# Reviewing a minibinder against the MSP domain of vesicle-associated protein 2-2

A leucine sits among lysines on one β-sheet face of the target, the MSP domain of Arabidopsis thaliana vesicle-associated protein 2-2.

Target sequence: LLDIQPRTLQFAVDLKKQTSCVVQLTNTTHHYVAFKVKTTSPKKYCVRPNVGVVAPKSTCEFTVIMQAFKEPPPDMVCKDKFLIQSTAVSAETTDEDITASMFSKAEGKHIEENKLRVTLV

Starting design, a helical minibinder of 83 residues: MEELIEFLLRESKDDEEDRRFLEDLLRRVRASPRLRRFLAYELGKRMGEIIRQADNEREFAFFVVNAMEFIVAEFEELERRLQ

The predicted pose of the binder on its target:
Amino acid sequence: LLDIQPRTLQFAVDLKKQTSCVVQLTNTTHHYVAFKVKTTSPKKYCVRPNVGVVAPKSTCEFTVIMQAFKEPPPDMVCKDKFLIQSTAVSAETTDEDITASMFSKAEGKHIEENKLRVTLV
Amino acid sequence: MEELIEFLLRESKDDEEDRRFLEDLLRRVRASPRLRRFLAYELGKRMGEIIRQADNEREFAFFVVNAMEFIVAEFEELERRLQ
């Protein structure tokens, strides 16, 4: 449904300020596509927006902001991940209409998922 | 524990790295009562938050696999220190 780039997010380690990474979502289909983003570490990251709708044949973005480290990580290893779920929706669907149930396979919906990994630089 | 790992394998069919981790973990918990007990204990401590965060089974699996990766790394570090 969506082509997602990049698949690995690179964040500079900074003790004083937040760092950020932009993710692009390209809808290559003729459908409106809703997406939702979750992270394994919700206290470390701000995702804006974390839900949205991508029009047919269009590109949109979300930004991941990582909080400053309180201490340098001992080995520069980050196991944090992001999950993006996407599904086709009607043209009338807005960002405010997006609910958790829209991404439930129990409704017989086709849900696609993509995982993003993190590297520290 | 084995049933949970088998569930996670079904939920991770599109992620080769996670599948390799989980297959290896399944074999290891069958062979090591110490790892099985450590994993169960540490995962149990995190389960309440995982359940609160997850909106569906896919998110639940996503969070649990990640937690297991951290727990196994902790177990390996503790085993190394006993050497």

All structures and binding effects were computed rather than measured, and may be mistaken. Each mutant was built on the current lead, initially the starting design. Residues belong to the binder unless marked as the target's.

## 1. p.Phe63Tyr and p.Glu77Arg

Both changes lay in helix 4, whose contacts were unknown because the starting design could not be placed reliably. Predicted binding was probably indistinguishable from the current lead's. The mutant's placement was also uncertain, and it was dropped.

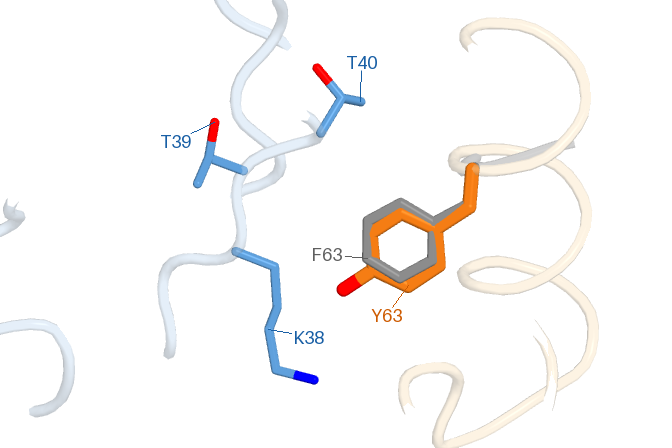
The p.Phe63Tyr change, old side chain gray and new orange, with target Lys38, Thr39 and Thr40 in blue. Throughout, dashed lines are the polar contacts of just the one model drawn; the text follows the consensus of the predictions, so the two can differ.

## 2. p.Gln53Arg and p.Glu77Arg

Neither Gln53 in helix 3 nor Glu77 had assignable contacts. This variant was expected to bind slightly more tightly, and became the current lead.

Arg53 hydrogen-bonded through its backbone to target Lys38, bonded to the backbone of target Thr39 and rested against target Pro42. Arg77 found no lasting partner, so Arg53 may have settled the pose, though it was never tested alone.

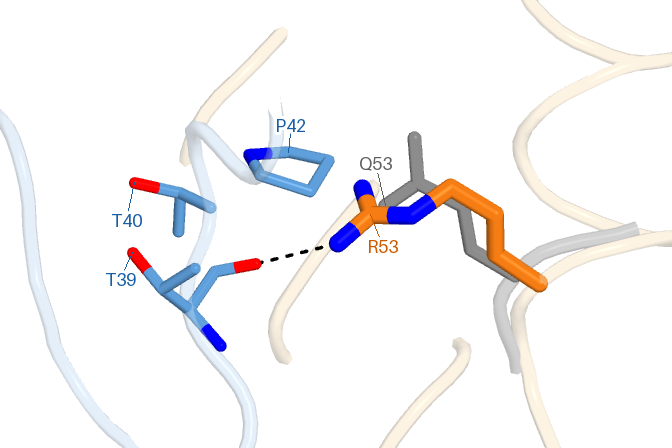
The p.Gln53Arg change beside target Thr39, Thr40 and Pro42.

## 3. p.Glu6Arg, p.Lys13Pro and p.Ala73Val

Glu6 in helix 1, loop residue Lys13 and Ala73 in helix 4 had no stable target contacts. The set was likely neutral for predicted binding, and was not kept.

Val73 met target Lys79, Phe63 met target Lys38, Asn66 hydrogen-bonded to target Thr40, and Arg77 paired with target Asp75. Losing the salt bridge from Asp18 to target Lys81 may have offset these gains.

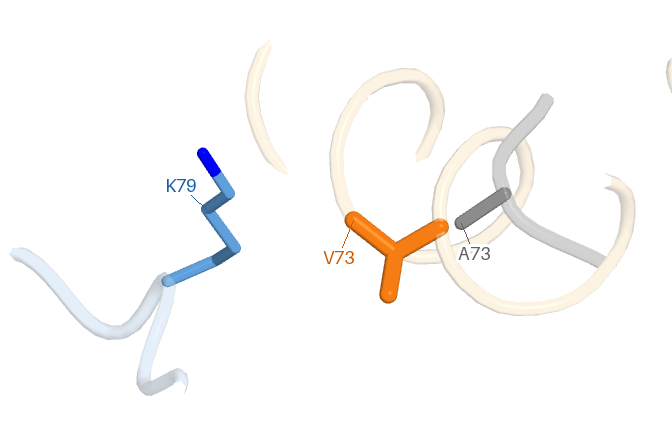
The p.Ala73Val change beside target Lys79.

## 4. p.Lys13Pro and p.Arg37Glu

Like Lys13, Arg37 in helix 3 lacked a regular target partner. With both changes in place, modelled binding stayed level, and the current lead stood. Neither new residue engaged, and added packing of Arg58 on target Lys105 and Phe63 on target Lys38 apparently mattered little.

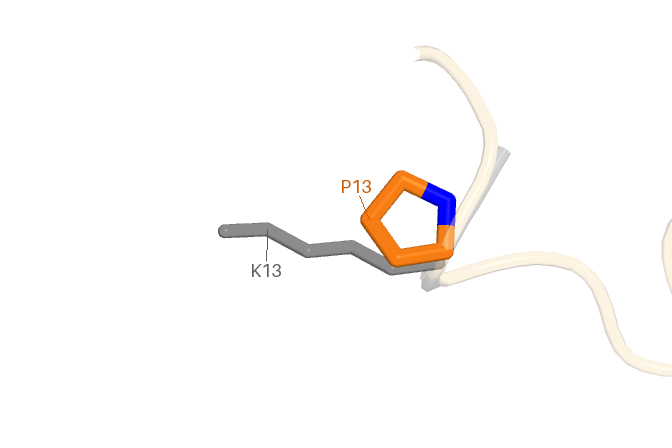
The p.Lys13Pro change, with no target residue near enough to draw.

## 5. p.Glu3Ala and p.Arg53Phe

Glu3 in helix 1 made no lasting contact, whereas Arg53 touched target Lys38, Thr39 and Pro42. The prediction flagged this mutant as probably on a par with the current lead, which stayed. Its pose became uncertain, suggesting that Arg53 mattered more for placement than for predicted strength.

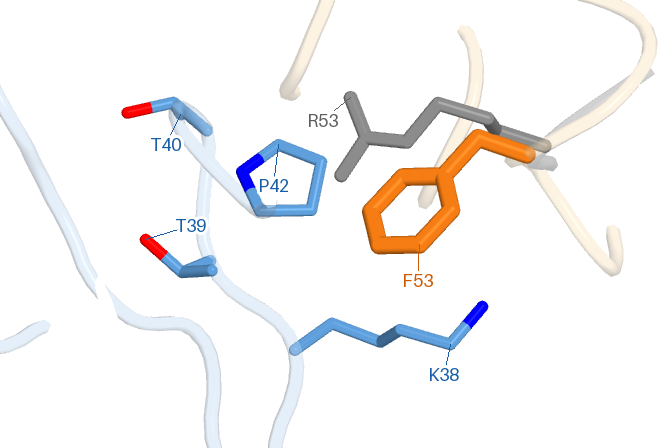
The p.Arg53Phe change beside target Lys38, Thr39, Thr40 and Pro42.

## 6. p.Phe63Tyr and p.Ala73Val

Phe63 lay against target Thr40, while Ala73 had no partner. The variant was expected to bind about as well as the current lead, and was set aside.

Tyr63 preserved the ring's packing, and Val73 grazed target Lys79. Asn66 gained a hydrogen bond to target Thr40, and Arg77 reached target Pro74 and Asp75, without evident benefit.

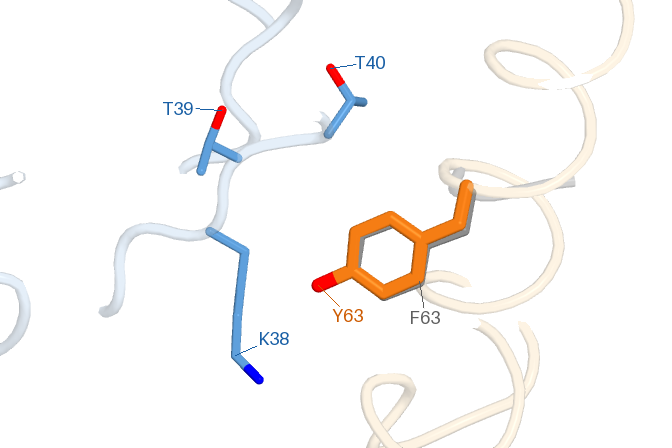
The p.Phe63Tyr change beside target Lys38, Thr39 and Thr40.

## 7. p.Phe63Tyr and p.Leu82Ala

The ring on target Thr40 was changed alongside Leu82, an unengaged residue ending helix 4. The pair was computed as likely neutral, and was not retained. Tyr63 still met target Thr40, to which Asn66 again hydrogen-bonded, so either aromatic ring seemed acceptable.

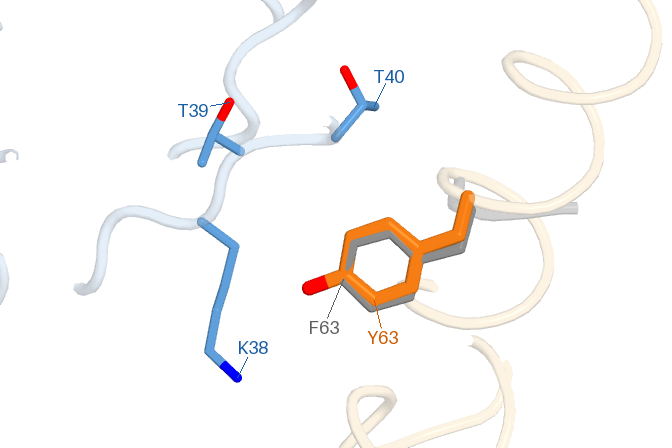
The p.Phe63Tyr change near target Lys38, Thr39 and Thr40.

## 8. p.Ser12Asp, p.Phe63Tyr and p.Ala73Val

Ser12 in helix 1 and Ala73 lacked steady partners, and Phe63 touched target Thr40. With these changes in place, predicted binding rose, and all three entered the current lead.

Asp12 formed a salt bridge with target Lys115, as did Arg77 with target Asp75. Tyr63 and Val73 sat as in mutant 6, which differed only at position 12. The added carboxylate facing a lysine therefore plausibly supplied the gain, at least in this background.

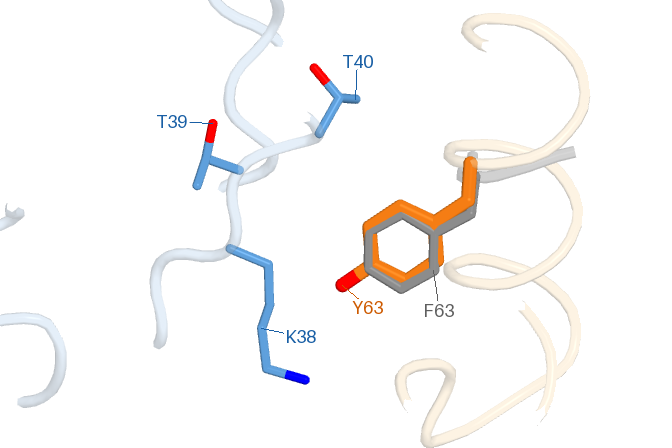
The p.Phe63Tyr change with target Lys38, Thr39 and Thr40.

## 9. p.Gly48Pro and p.Arg52Gln

Neither helix 3 residue consistently touched the target. Computed binding was probably no different from that of the current lead, which remained.

The replacements were also unengaged, while Arg58 reached target Lys105 and the backbone of target Ile111, and Val73 met target Val77. Proline usually strains a helix, but no net cost appeared.

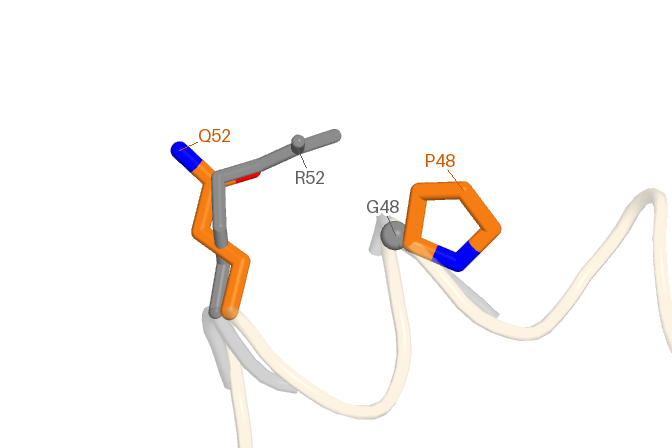
The p.Gly48Pro and p.Arg52Gln changes, with no target residue near enough to draw.

## 10. p.Phe62Thr and p.Asn66Trp

In helix 4, Phe62 nestled against target Thr40, Lys81, Phe82, Leu83 and Lys115. Asn66 hydrogen-bonded to target Thr40 and the backbone of target Lys79. The variant was expected to bind less tightly than the current lead, and was discarded.

No reliable pose remained. Threonine may have underfilled the ring's seat, or tryptophan may have crowded a polar spot.

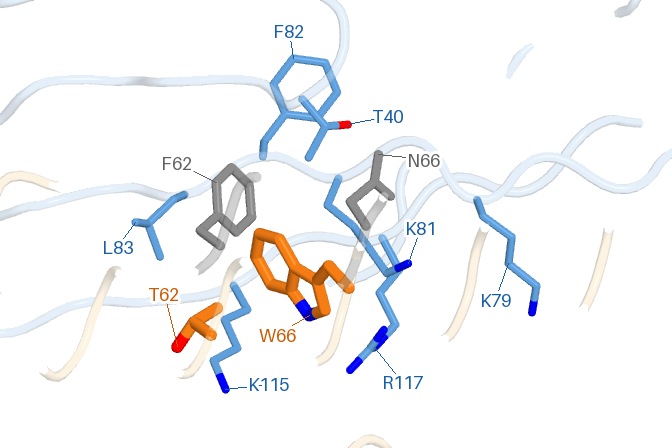
The p.Phe62Thr and p.Asn66Trp changes with target Thr40, Lys79, Lys81, Phe82, Leu83, Lys115 and Arg117.

## 11. p.Glu59Asp and p.Glu69Leu

Also in helix 4, Glu59 formed salt bridges with target Lys36 and Lys38, while Glu69 paired with target Lys81 and leaned on target Lys79. The changes were likely very detrimental to predicted binding, and were rejected.

The mutant could not be placed confidently. Aspartate shortened one acid's reach and leucine removed the other's charge, so either could have broken a lysine pairing.

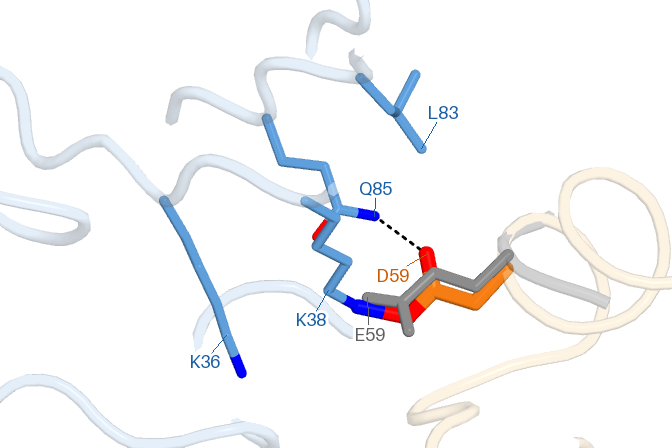
The p.Glu59Asp change beside target Lys36, Lys38, Leu83 and Gln85.

## 12. p.Glu59Gln and p.Phe62Glu

Glu59 bridged target Lys36 and Lys38, and Phe62 covered the patch around target Leu83. With both replaced, modelled binding fell steeply, and the current lead stood.

The pose was again unresolved. Glutamine lacks the charge for salt bridges, and glutamate is costly to bury against leucine; either might explain the loss.

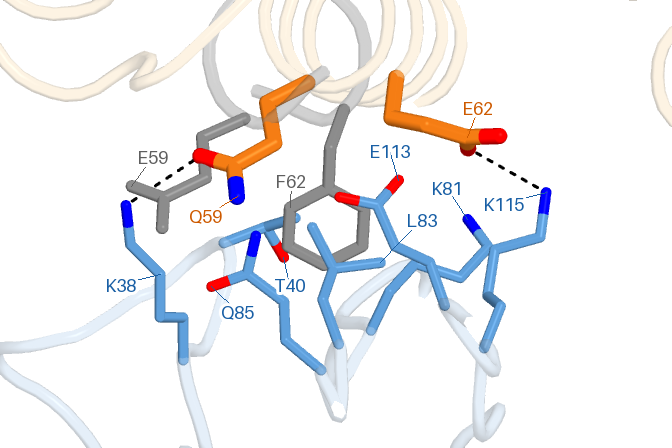
The p.Glu59Gln and p.Phe62Glu changes with target Lys38, Thr40, Lys81, Leu83, Gln85, Glu113 and Lys115.

## 13. p.Leu9Ala, p.Asp12Ala and p.Val65Ile

Leu9 in helix 1 had no target partner, Asp12 paired with target Lys115, and Val65 in helix 4 brushed target Lys81. The prediction flagged this mutant as probably equivalent to the current lead, and it was not adopted.

None of the replacements held a contact, and bridges from Asp15 to target Arg117 and Asp18 to target Lys81 vanished. The contacts did not explain this tolerance, but Asp12 seemed dispensable here.

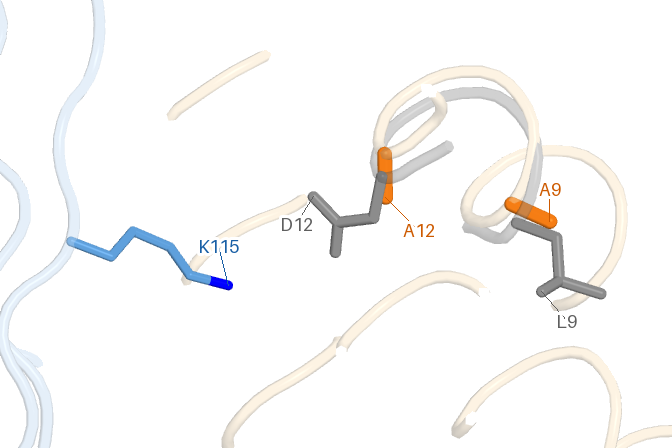
The p.Asp12Ala and p.Leu9Ala changes with target Lys115.

## 14. p.Asp24Ser and p.Phe70Val

Neither Asp24 in helix 2 nor Phe70 in helix 4 touched the target steadily. This variant was expected to bind far more tightly, and became the current lead.

Val70 settled against target Lys79, while Ser24 stayed unengaged. A compact side chain may have fitted the lysine's hydrocarbon stem better, but neither change was tested separately.

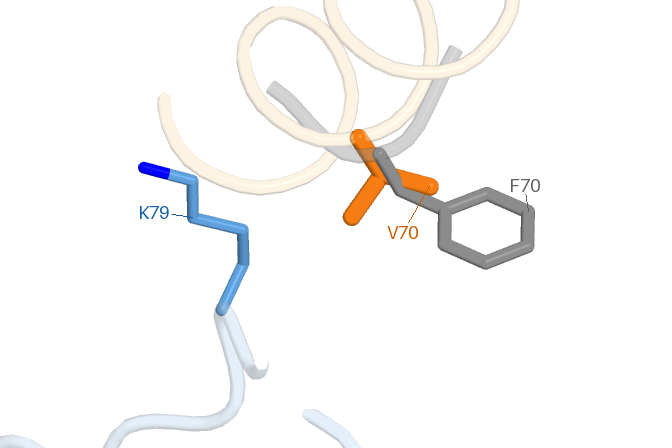
The p.Phe70Val change beside target Lys79.

## 15. p.Asp18Gln and p.Arg58His

Asp18 in helix 2 formed salt bridges with target Lys81, Lys115 and Arg117. Arg58 in helix 4 paired with target Glu113, near the like charge of target Lys105. The changes were likely detrimental to computed binding, and were dropped.

Gln18 kept only a hydrogen bond to target Lys115. His58 touched target Lys105 and hydrogen-bonded to target Glu113. The lost charge pairs probably outweighed new contacts from Asn66 to target Thr40 and Val73 to target Lys79.

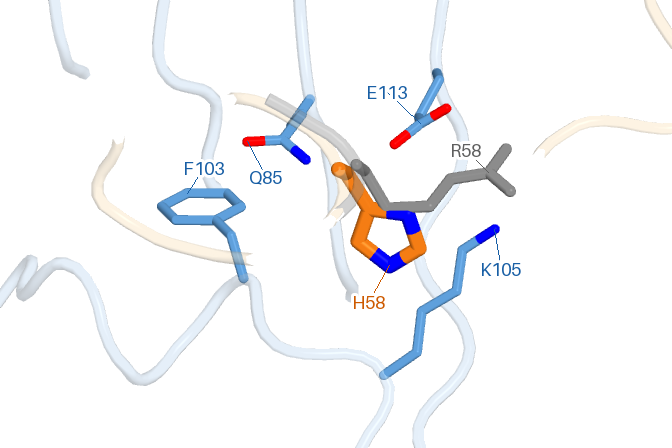
The p.Arg58His change beside target Gln85, Phe103, Lys105 and Glu113.

## The resulting design and the target's preferences

Mutant 14 was best overall, predicted to bind far better than the start, with moderate confidence in its interface. It carried p.Ser12Asp, p.Asp24Ser, p.Gln53Arg, p.Phe63Tyr, p.Phe70Val, p.Ala73Val and p.Glu77Arg.

Final sequence: MEELIEFLLREDKDDEEDRRFLESLLRRVRASPRLRRFLAYELGKRMGEIIRRADNEREFAFYVVNAMEVIVVEFERLERRLQ

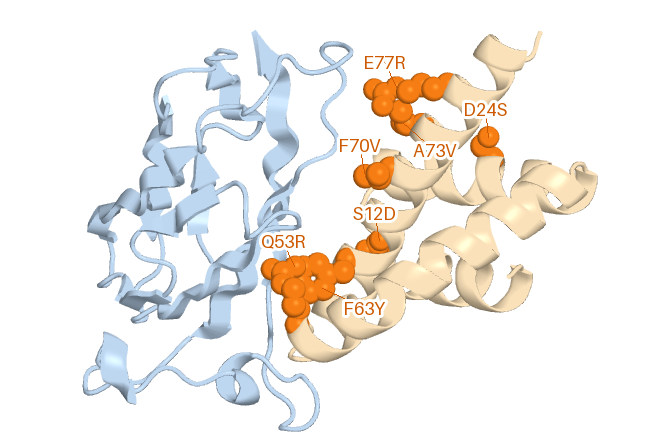
The final complex, target pale blue and binder pale orange, with side chains differing from the start as orange spheres.

The predictions favored an aromatic anchor surrounded by acids. Phe62 covered target Leu83, Asp55 and Glu59 faced target Lys36 and Lys38, and Glu69 met target Lys81. Asp18, supported by Asp12, Asp15 and Glu17, served the cluster around target Lys115 and Arg117.

They also favored a design with small, polar Asn66 and an aromatic residue 63 beside target Thr40, compact Val70 against target Lys79, and arginines at 53, 58 and 77 near target Thr39, Glu113 and Asp75, respectively.

They argued against shortening or neutralizing Glu59, removing the ring at 62, enlarging Asn66, or stripping charge from positions 18, 58 and 69, although each warning rested on paired changes.